# Mutating a minibinder against UPF0125 protein A9308_05405

The target is UPF0125 protein A9308_05405 from Moraxella atlantae.

Target sequence: MLNQPCQNIAITLAFAPDRVTQLHERLSVPVGCTAAQALALSDWQVRYPWVTQCQIGVFGRKIDWQTPLQDGDRLEFYRPLMIDPMRKRQLKLVRKASKN

Starting binder: MSEKEKLIIKYAKALVDLFKESGNEEAFEIAEAIYEYAKEFAEEGEEPQLNYAAMVLSDIQEIYEPDIKEEHKEEVEKLMKKVEKLRQ

The predicted pose of the binder on its target:
Amino acid sequence: MLNQPCQNIAITLAFAPDRVTQLHERLSVPVGCTAAQALALSDWQVRYPWVTQCQIGVFGRKIDWQTPLQDGDRLEFYRPLMIDPMRKRQLKLVRKASKN
Amino acid sequence: MSEKEKLIIKYAKALVDLFKESGNEEAFEIAEAIYEYAKEFAEEGEEPQLNYAAMVLSDIQEIYEPDIKEEHKEEVEKLMKKVEKLRQ
């Protein structure tokens, strides 16, 4: 049961799924809680199933879903940007080619 | 208005201008689209999306850095670092 906190940290989740909706949720989660686990404690995936495909970050830095969160972290979920389909394709190719 | 928002928009505009000058049409059009989004996000108060725009701009700067003229690299790098400092 994920609802029995023992040694916990305080985090915030933030997500603007559209122009008129801004979601903000404070959670008390176990030490070592990952971004994926934190999302699972909210109802955001039920309301917006596509949220699992978002890029995510903490304080404007990209993280992956398995990154453990730290006390005071603000986990942000990023709505995809709508770019011309041709430019979207080019951006993907550039990311692939720049493997560093 | 927020200093962070103004700084991110300034950074976006700088990249638009630099890529327009370099003649890299791909980089310019991407930067211009993100600049327009950043202005929208700041106006609407969409802080997560504005932070994301700044992240994308930083990626674009890194990917297309060879197209930025040497005389401009220090200033744009300084701008990027100011933006990173204010993302919290």
């Amino acid at each position: 049961m994920l609802n029995q906190p023992c040694q916990n940290i305080a985090i915030t989740l933030a997500f603007a799924p559209d122009r008129v909706t801004q979601l903000h949720e404070r959670l008390s989660v176990p030490v070592g809680c990952t971004a994926a686990q934190a999302l699972a404690l909210s109802d955001w995936q039920v309301r917006y199933p596509w949220v699992t495909q978002c890029q995510i970050g903490v304080f404007g830095r990209k993280i992956d879903w398995q990154t453990p969160l730290q006390d005071g972290d603000r986990l942000e979920f990023y709505r995809p940007l709508m770019i011309d389909p041709m430019r979207k394709r080019q951006l993907k190719l550039v990311r692939k080619a720049s493997k560093n | 208005m927020s200093e962070k928002e103004k700084l991110i928009i300034k950074y976006a505009k700088a990249l638009v201008d630099l890529f327009k000058e370099s003649g890299n049409e791909e980089a310019f059009e991407i930067a211009e689209a993100i600049y327009e989004y950043a202005k929208e996000f700041a106006e609407e108060g969409e802080e997560p999306q504005l932070n994301y725009a700044a992240m994308v701009l930083s990626d674009i700067q890194e990917i297309y850095e060879p197209d930025i003229k040497e005389e401009h690299k220090e200033e744009v790098e300084k701008l990027m670092k100011k933006v990173e400092k204010l993302r919290q």

All structures and binding outcomes here are predictions from modeled complexes, not measurements.

## Trial 1: Glu26 to Lys, Glu40 to Val

With these mutations in the binder, predicted binding falls sharply. Glu26 has no stable contact to lose, but Glu40 forms a salt bridge with the target's Arg19, which valine cannot do. The variant has no reliable modeled pose, so the cause is uncertain, and the starting design remains the template.

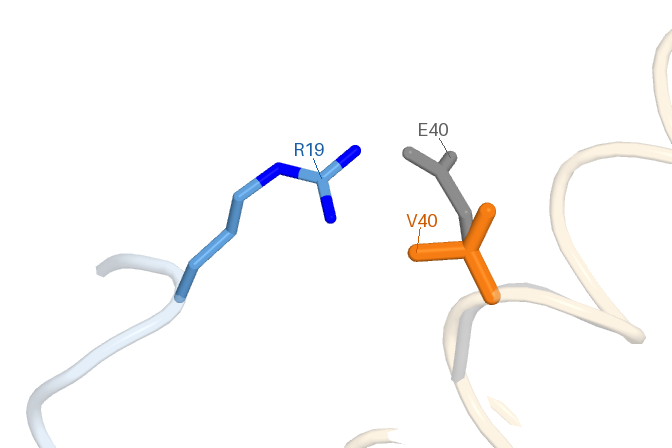
Glu40 to Val near target Arg19, overlaid on the earlier pose, with the old side chain gray, the new one orange and target residues blue. These views use one predicted model apiece and draw its polar contacts as dashes; the description keeps to bonds found in a majority of the models.

## Trial 2: Glu29 to Asp, Ile34 to Glu

Against the template, this pair likely loses heavily on predicted binding. In the binder's second helix, Glu29 pairs with target Arg87 and Ile34 rests on target Ile83. Aspartate has less reach and glutamate puts charge against a hydrophobic neighbor. Either could hurt, but no dependable pose emerges to show which.

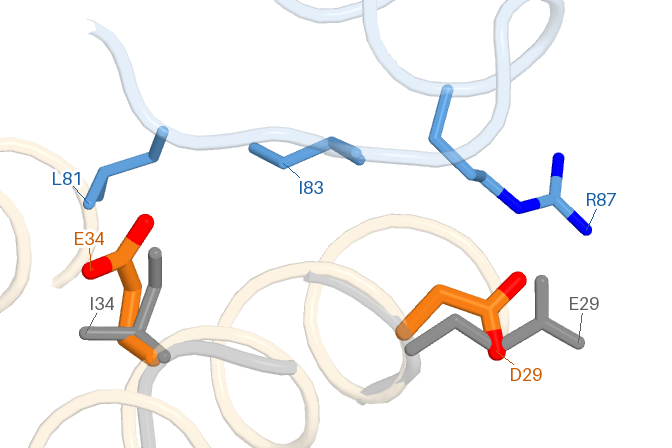
Glu29 to Asp and Ile34 to Glu, overlaid on the earlier pose near target Ile83 and Arg87.

## Trial 3: Glu40 to Gln, Pro48 to Leu

In this variant, predicted recognition of the target is greatly improved. Pro48, in the binder's third helix, touches the target's Glu76 and Tyr78. Leucine keeps Glu76 and reaches Ala14 and Phe15 on a target strand. Gln40 gives up the salt bridge and only grazes target Arg19, so the new hydrophobic packing is the likelier source of the gain. Both mutations enter the template.

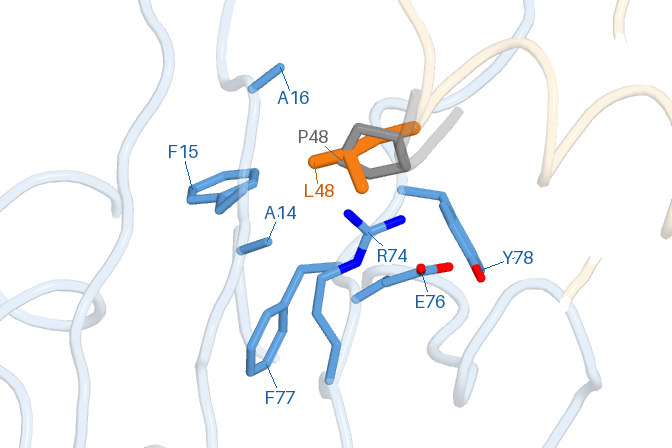
Pro48 to Leu beside target Ala14, Phe15, Glu76 and Tyr78.

## Trial 4: Met55 to Leu, Ile63 to Thr

This mutant is expected to bind about as well as the template. Leu55 keeps methionine's contacts with target Arg61, Lys62 and Tyr78 and adds Gly60, suggesting that another nonpolar side chain fits here. Thr63 loses isoleucine's contact with target Val94. The template is unchanged.

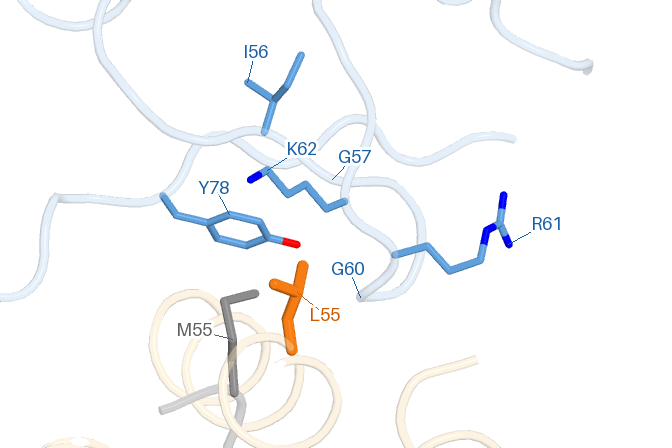
Met55 to Leu beside target Gly60, Arg61, Lys62 and Tyr78.

## Trial 5: Ile34 to Phe, Tyr52 to Ser

With these two in place, modeled binding drops steeply. The binder's Tyr52 lies against target Gln55, Tyr78 and Leu81, a surface serine is too small to cover. Phe34 might also crowd target Ile83. Without a trustworthy pose, both explanations remain tentative.

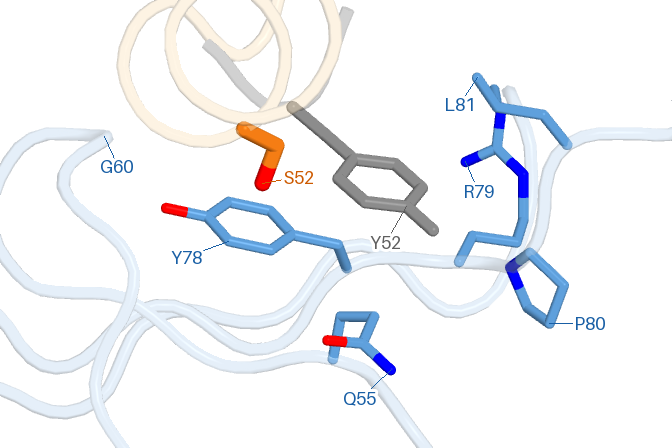
Tyr52 to Ser, overlaid on the earlier pose near target Gln55, Tyr78 and Leu81.

## Trial 6: Ala54 to Ser, Ile60 to Tyr

Against the template, this variant is predicted to win on binding. Neither third-helix position touches the target consistently, before or after, so the effect may be indirect. The pose shifts: binder Leu48 gains target Tyr78, Met55 trades target Arg61 for Gly60, and Val56 meets target Leu81, while binder Glu47 loses its salt bridge to target Arg74. Both mutations are carried forward.

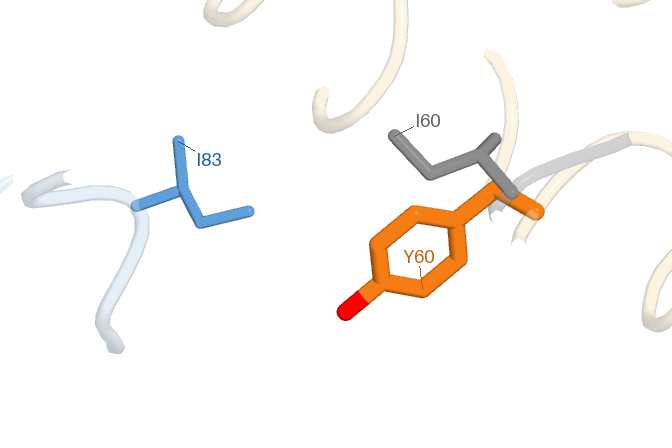
Ile60 to Tyr, shown with target Ile83.

## Trial 7: Tyr52 to Phe, Met55 to Asn

Predicted recognition in this variant is much poorer than in the template. Phe52 keeps all of tyrosine's partners. Asn55 hydrogen-bonds to the backbone of target Gly60 but gives up methionine's packing against target Gly60, Lys62 and Tyr78. That exchange looks the costlier, though the missing tyrosine hydroxyl could also matter.

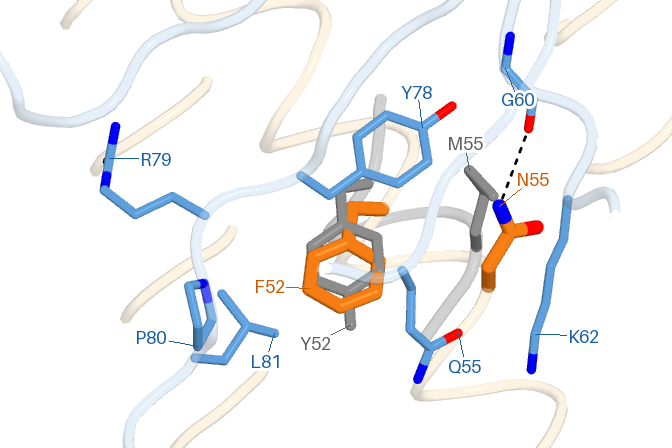
Tyr52 to Phe and Met55 to Asn among target Gln55, Gly60, Lys62, Tyr78 and Leu81.

## Trial 8: Glu44 to Asn, Val56 to Tyr

This mutant is expected to bind far less avidly than the template. Asn44 loses glutamate's salt bridge to target Arg19. Tyr56 keeps valine's contact with target Leu81 and adds Asp84 and Met86, but the pose moves. Binder Tyr37 lets go of target Met82, and binder Ile34 of target Ile83. The larger ring may win its contacts at the expense of better ones.

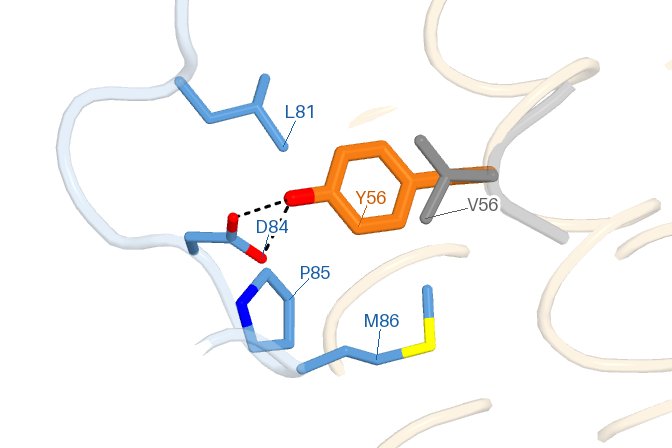
Val56 to Tyr near target Leu81, Asp84 and Met86, with the old binder overlaid on the new pose.

## Trial 9: Leu48 to Met, Tyr60 to Phe

With these mutations, predicted binding stays about level. Met48 retains leucine's partners and adds target Ala16, consistent with a patch that accepts flexible hydrophobic side chains. Phe60, like tyrosine, makes no lasting target contact. The template keeps Leu48 and Tyr60.

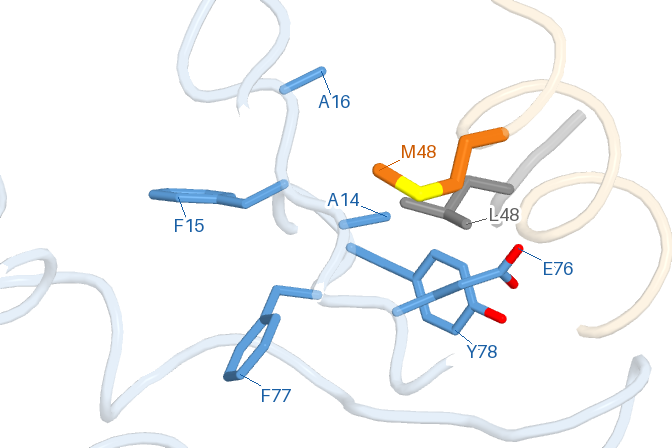
Leu48 to Met beside target Ala14, Phe15, Ala16, Glu76 and Tyr78.

## Trial 10: Phe41 to Ala, Glu46 to Leu

On computed binding, this pair loses to the template by a wide margin. Ala41 no longer reaches target Leu81, which phenylalanine covered. In the binder's loop, Leu46 swaps a salt bridge with target Arg79 for contact with target Gln22. The pose shifts and binder Tyr37 again releases target Met82. Either mutation could be responsible.

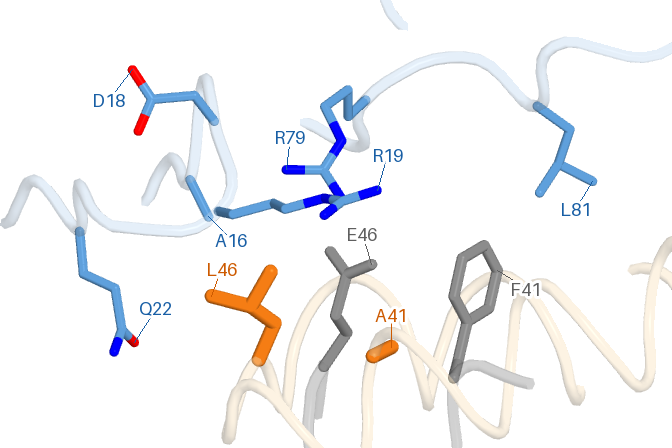
Phe41 to Ala and Glu46 to Leu near target Gln22, Arg79 and Leu81.

## Trial 11: Glu46 to Asp, Met55 to Glu

Here the computed recognition of the target is far weaker. Asp46 preserves the salt bridge to target Arg79. Glu55 hydrogen-bonds to the backbone of target Lys62 but loses target Tyr78, and the binder's Arg87 loses its hydrogen bond to target Gly60. Position 55 seems to need nonpolar packing more than a charge, even beside a lysine.

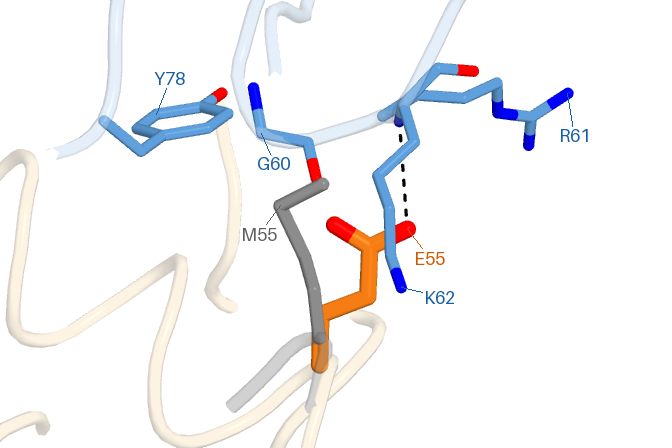
Met55 to Glu beside target Gly60, Lys62 and Tyr78.

## Trial 12: Glu46 to Asn, Leu48 to Phe

The mutant is predicted to bind much less tightly than the template. Neutral Asn46 only brushes target Arg79, although binder Glu44 takes up a salt bridge with it. Phe48 loses target Phe15 and touches target Arg74 instead, so a rigid ring may fit this patch less well than leucine.

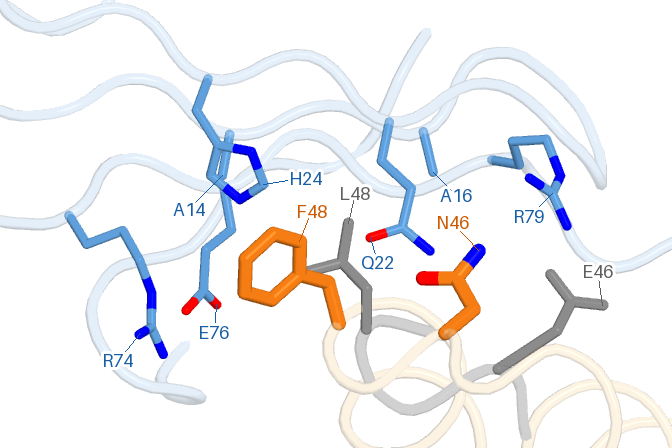
Glu46 to Asn and Leu48 to Phe near target Ala14, Arg74, Glu76 and Arg79.

## Trial 13: Glu29 to Gln, Tyr37 to Arg

With both in place, predicted binding plunges, and the model finds no convincing pose. In the template, Glu29 only skims target Lys88, whereas Tyr37 lies against target Leu81 and Met82 and hydrogen-bonds to the Met82 backbone. Replacing that ring with a flexible, charged side chain is the more plausible cause.

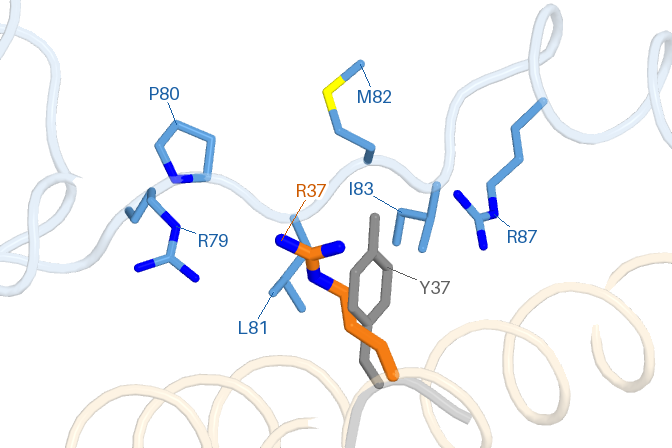
Tyr37 to Arg, overlaid on the earlier pose near target Leu81, Met82 and Arg87.

## Trial 14: Tyr37 to Ile, Asp59 to Lys

Against the template, this variant is predicted to lose on binding, though the drop is more moderate. Ile37 trades tyrosine's contacts, including the hydrogen bond, for packing on target Ile83. Lys59 removes a salt bridge with target Lys62 and may repel it. Both could contribute.

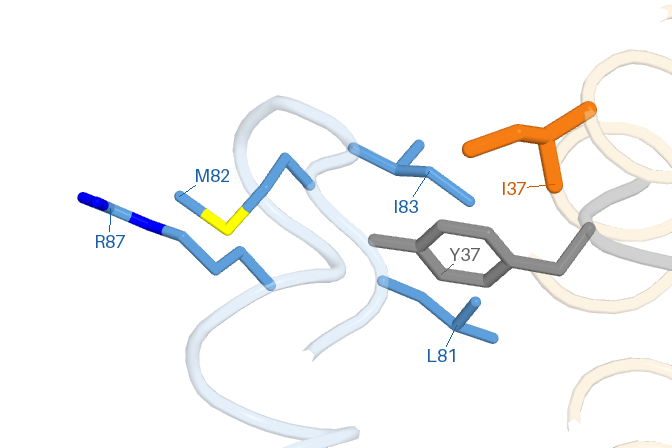
Tyr37 to Ile beside target Leu81, Met82 and Ile83.

## Trial 15: Tyr37 to Ser, Met55 to Asn

Modeled recognition in this variant is far below the template's. Ser37 has a hydroxyl but lacks tyrosine's reach, and hardly meets target Met82 and Ile83. Asn55 again exchanges packing for a hydrogen bond to target Gly60. Two hydrophobic contact sites thin out together, which probably explains the loss.

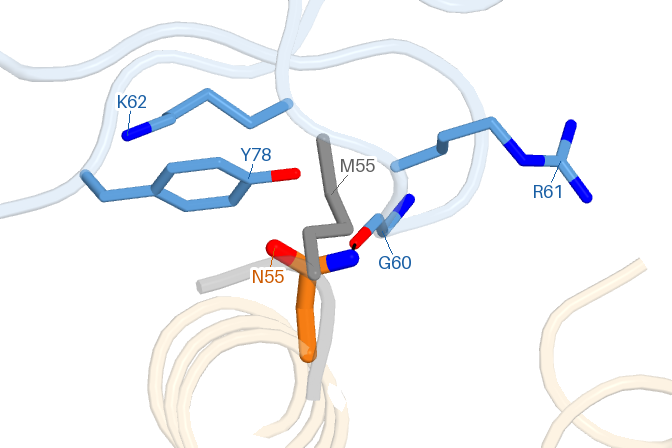
Met55 to Asn beside target Gly60, Lys62 and Tyr78.

## Trial 16: Leu48 to Val, Gln49 to Glu

This mutant is expected to bind far more weakly than the template. Valine may be too short to reach target Ala14 and Phe15. The binder's Gln49 hydrogen-bonds to the backbone of target Arg79, and glutamate lacks the amide that could donate such a bond. No credible pose is available to test either idea.

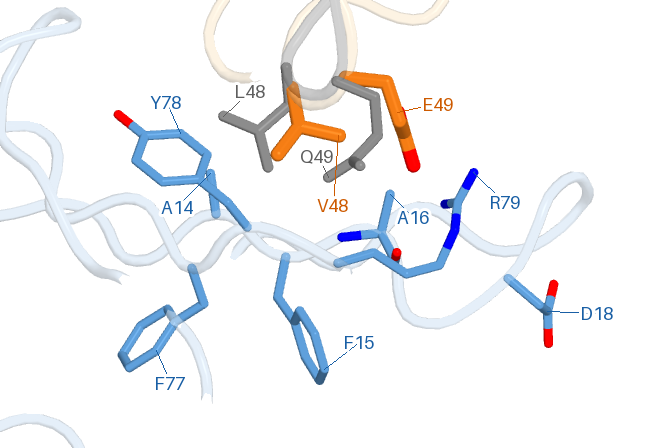
Leu48 to Val and Gln49 to Glu, overlaid on the earlier pose near target Ala14, Phe15, Tyr78 and Arg79.

## What this target wants

The best design comes from trial 6 and carries Glu40 to Gln, Pro48 to Leu, Ala54 to Ser and Ile60 to Tyr. It has a confidently modeled interface and is predicted to bind far better than the start.

Final binder: MSEKEKLIIKYAKALVDLFKESGNEEAFEIAEAIYEYAKQFAEEGEELQLNYASMVLSDYQEIYEPDIKEEHKEEVEKLMKKVEKLRQ

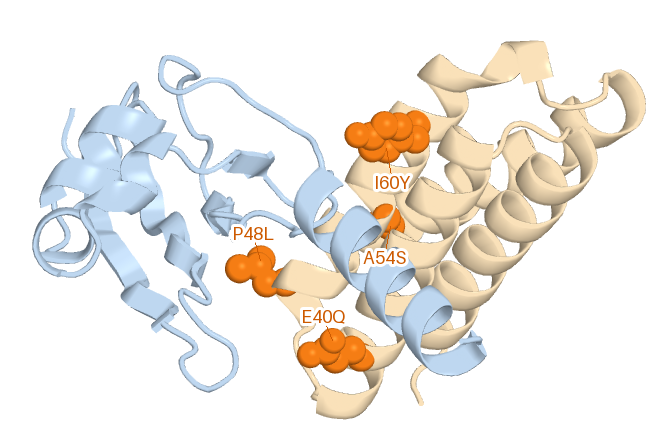
The final complex, with the target pale blue, the binder pale orange and side chains that differ from the start as orange spheres.

The predictions favor hydrophobic coverage of the target's Tyr78 and Leu81 through Ile83. On the binder, that means aromatic rings at 37, 41 and 52, with tyrosine at 37 for its backbone hydrogen bond, and aliphatic side chains at 30, 34 and 56. Leucine or methionine suits both 48, against target Ala14 and Phe15, and 55, against target Lys62 and Tyr78.

Around that core, the predictions favor acidic binder residues at 44, 46 and 59, facing target Arg19, Arg79 and Lys62. Binder Gln49 and Arg87 add hydrogen bonds to the target's backbone.

Since every mutation comes paired, individual preferences are inferences. The pattern argues against polar side chains at binder position 55, replacing Tyr37, shrinking 41 or 52, valine or phenylalanine at 48, and extra bulk at 56.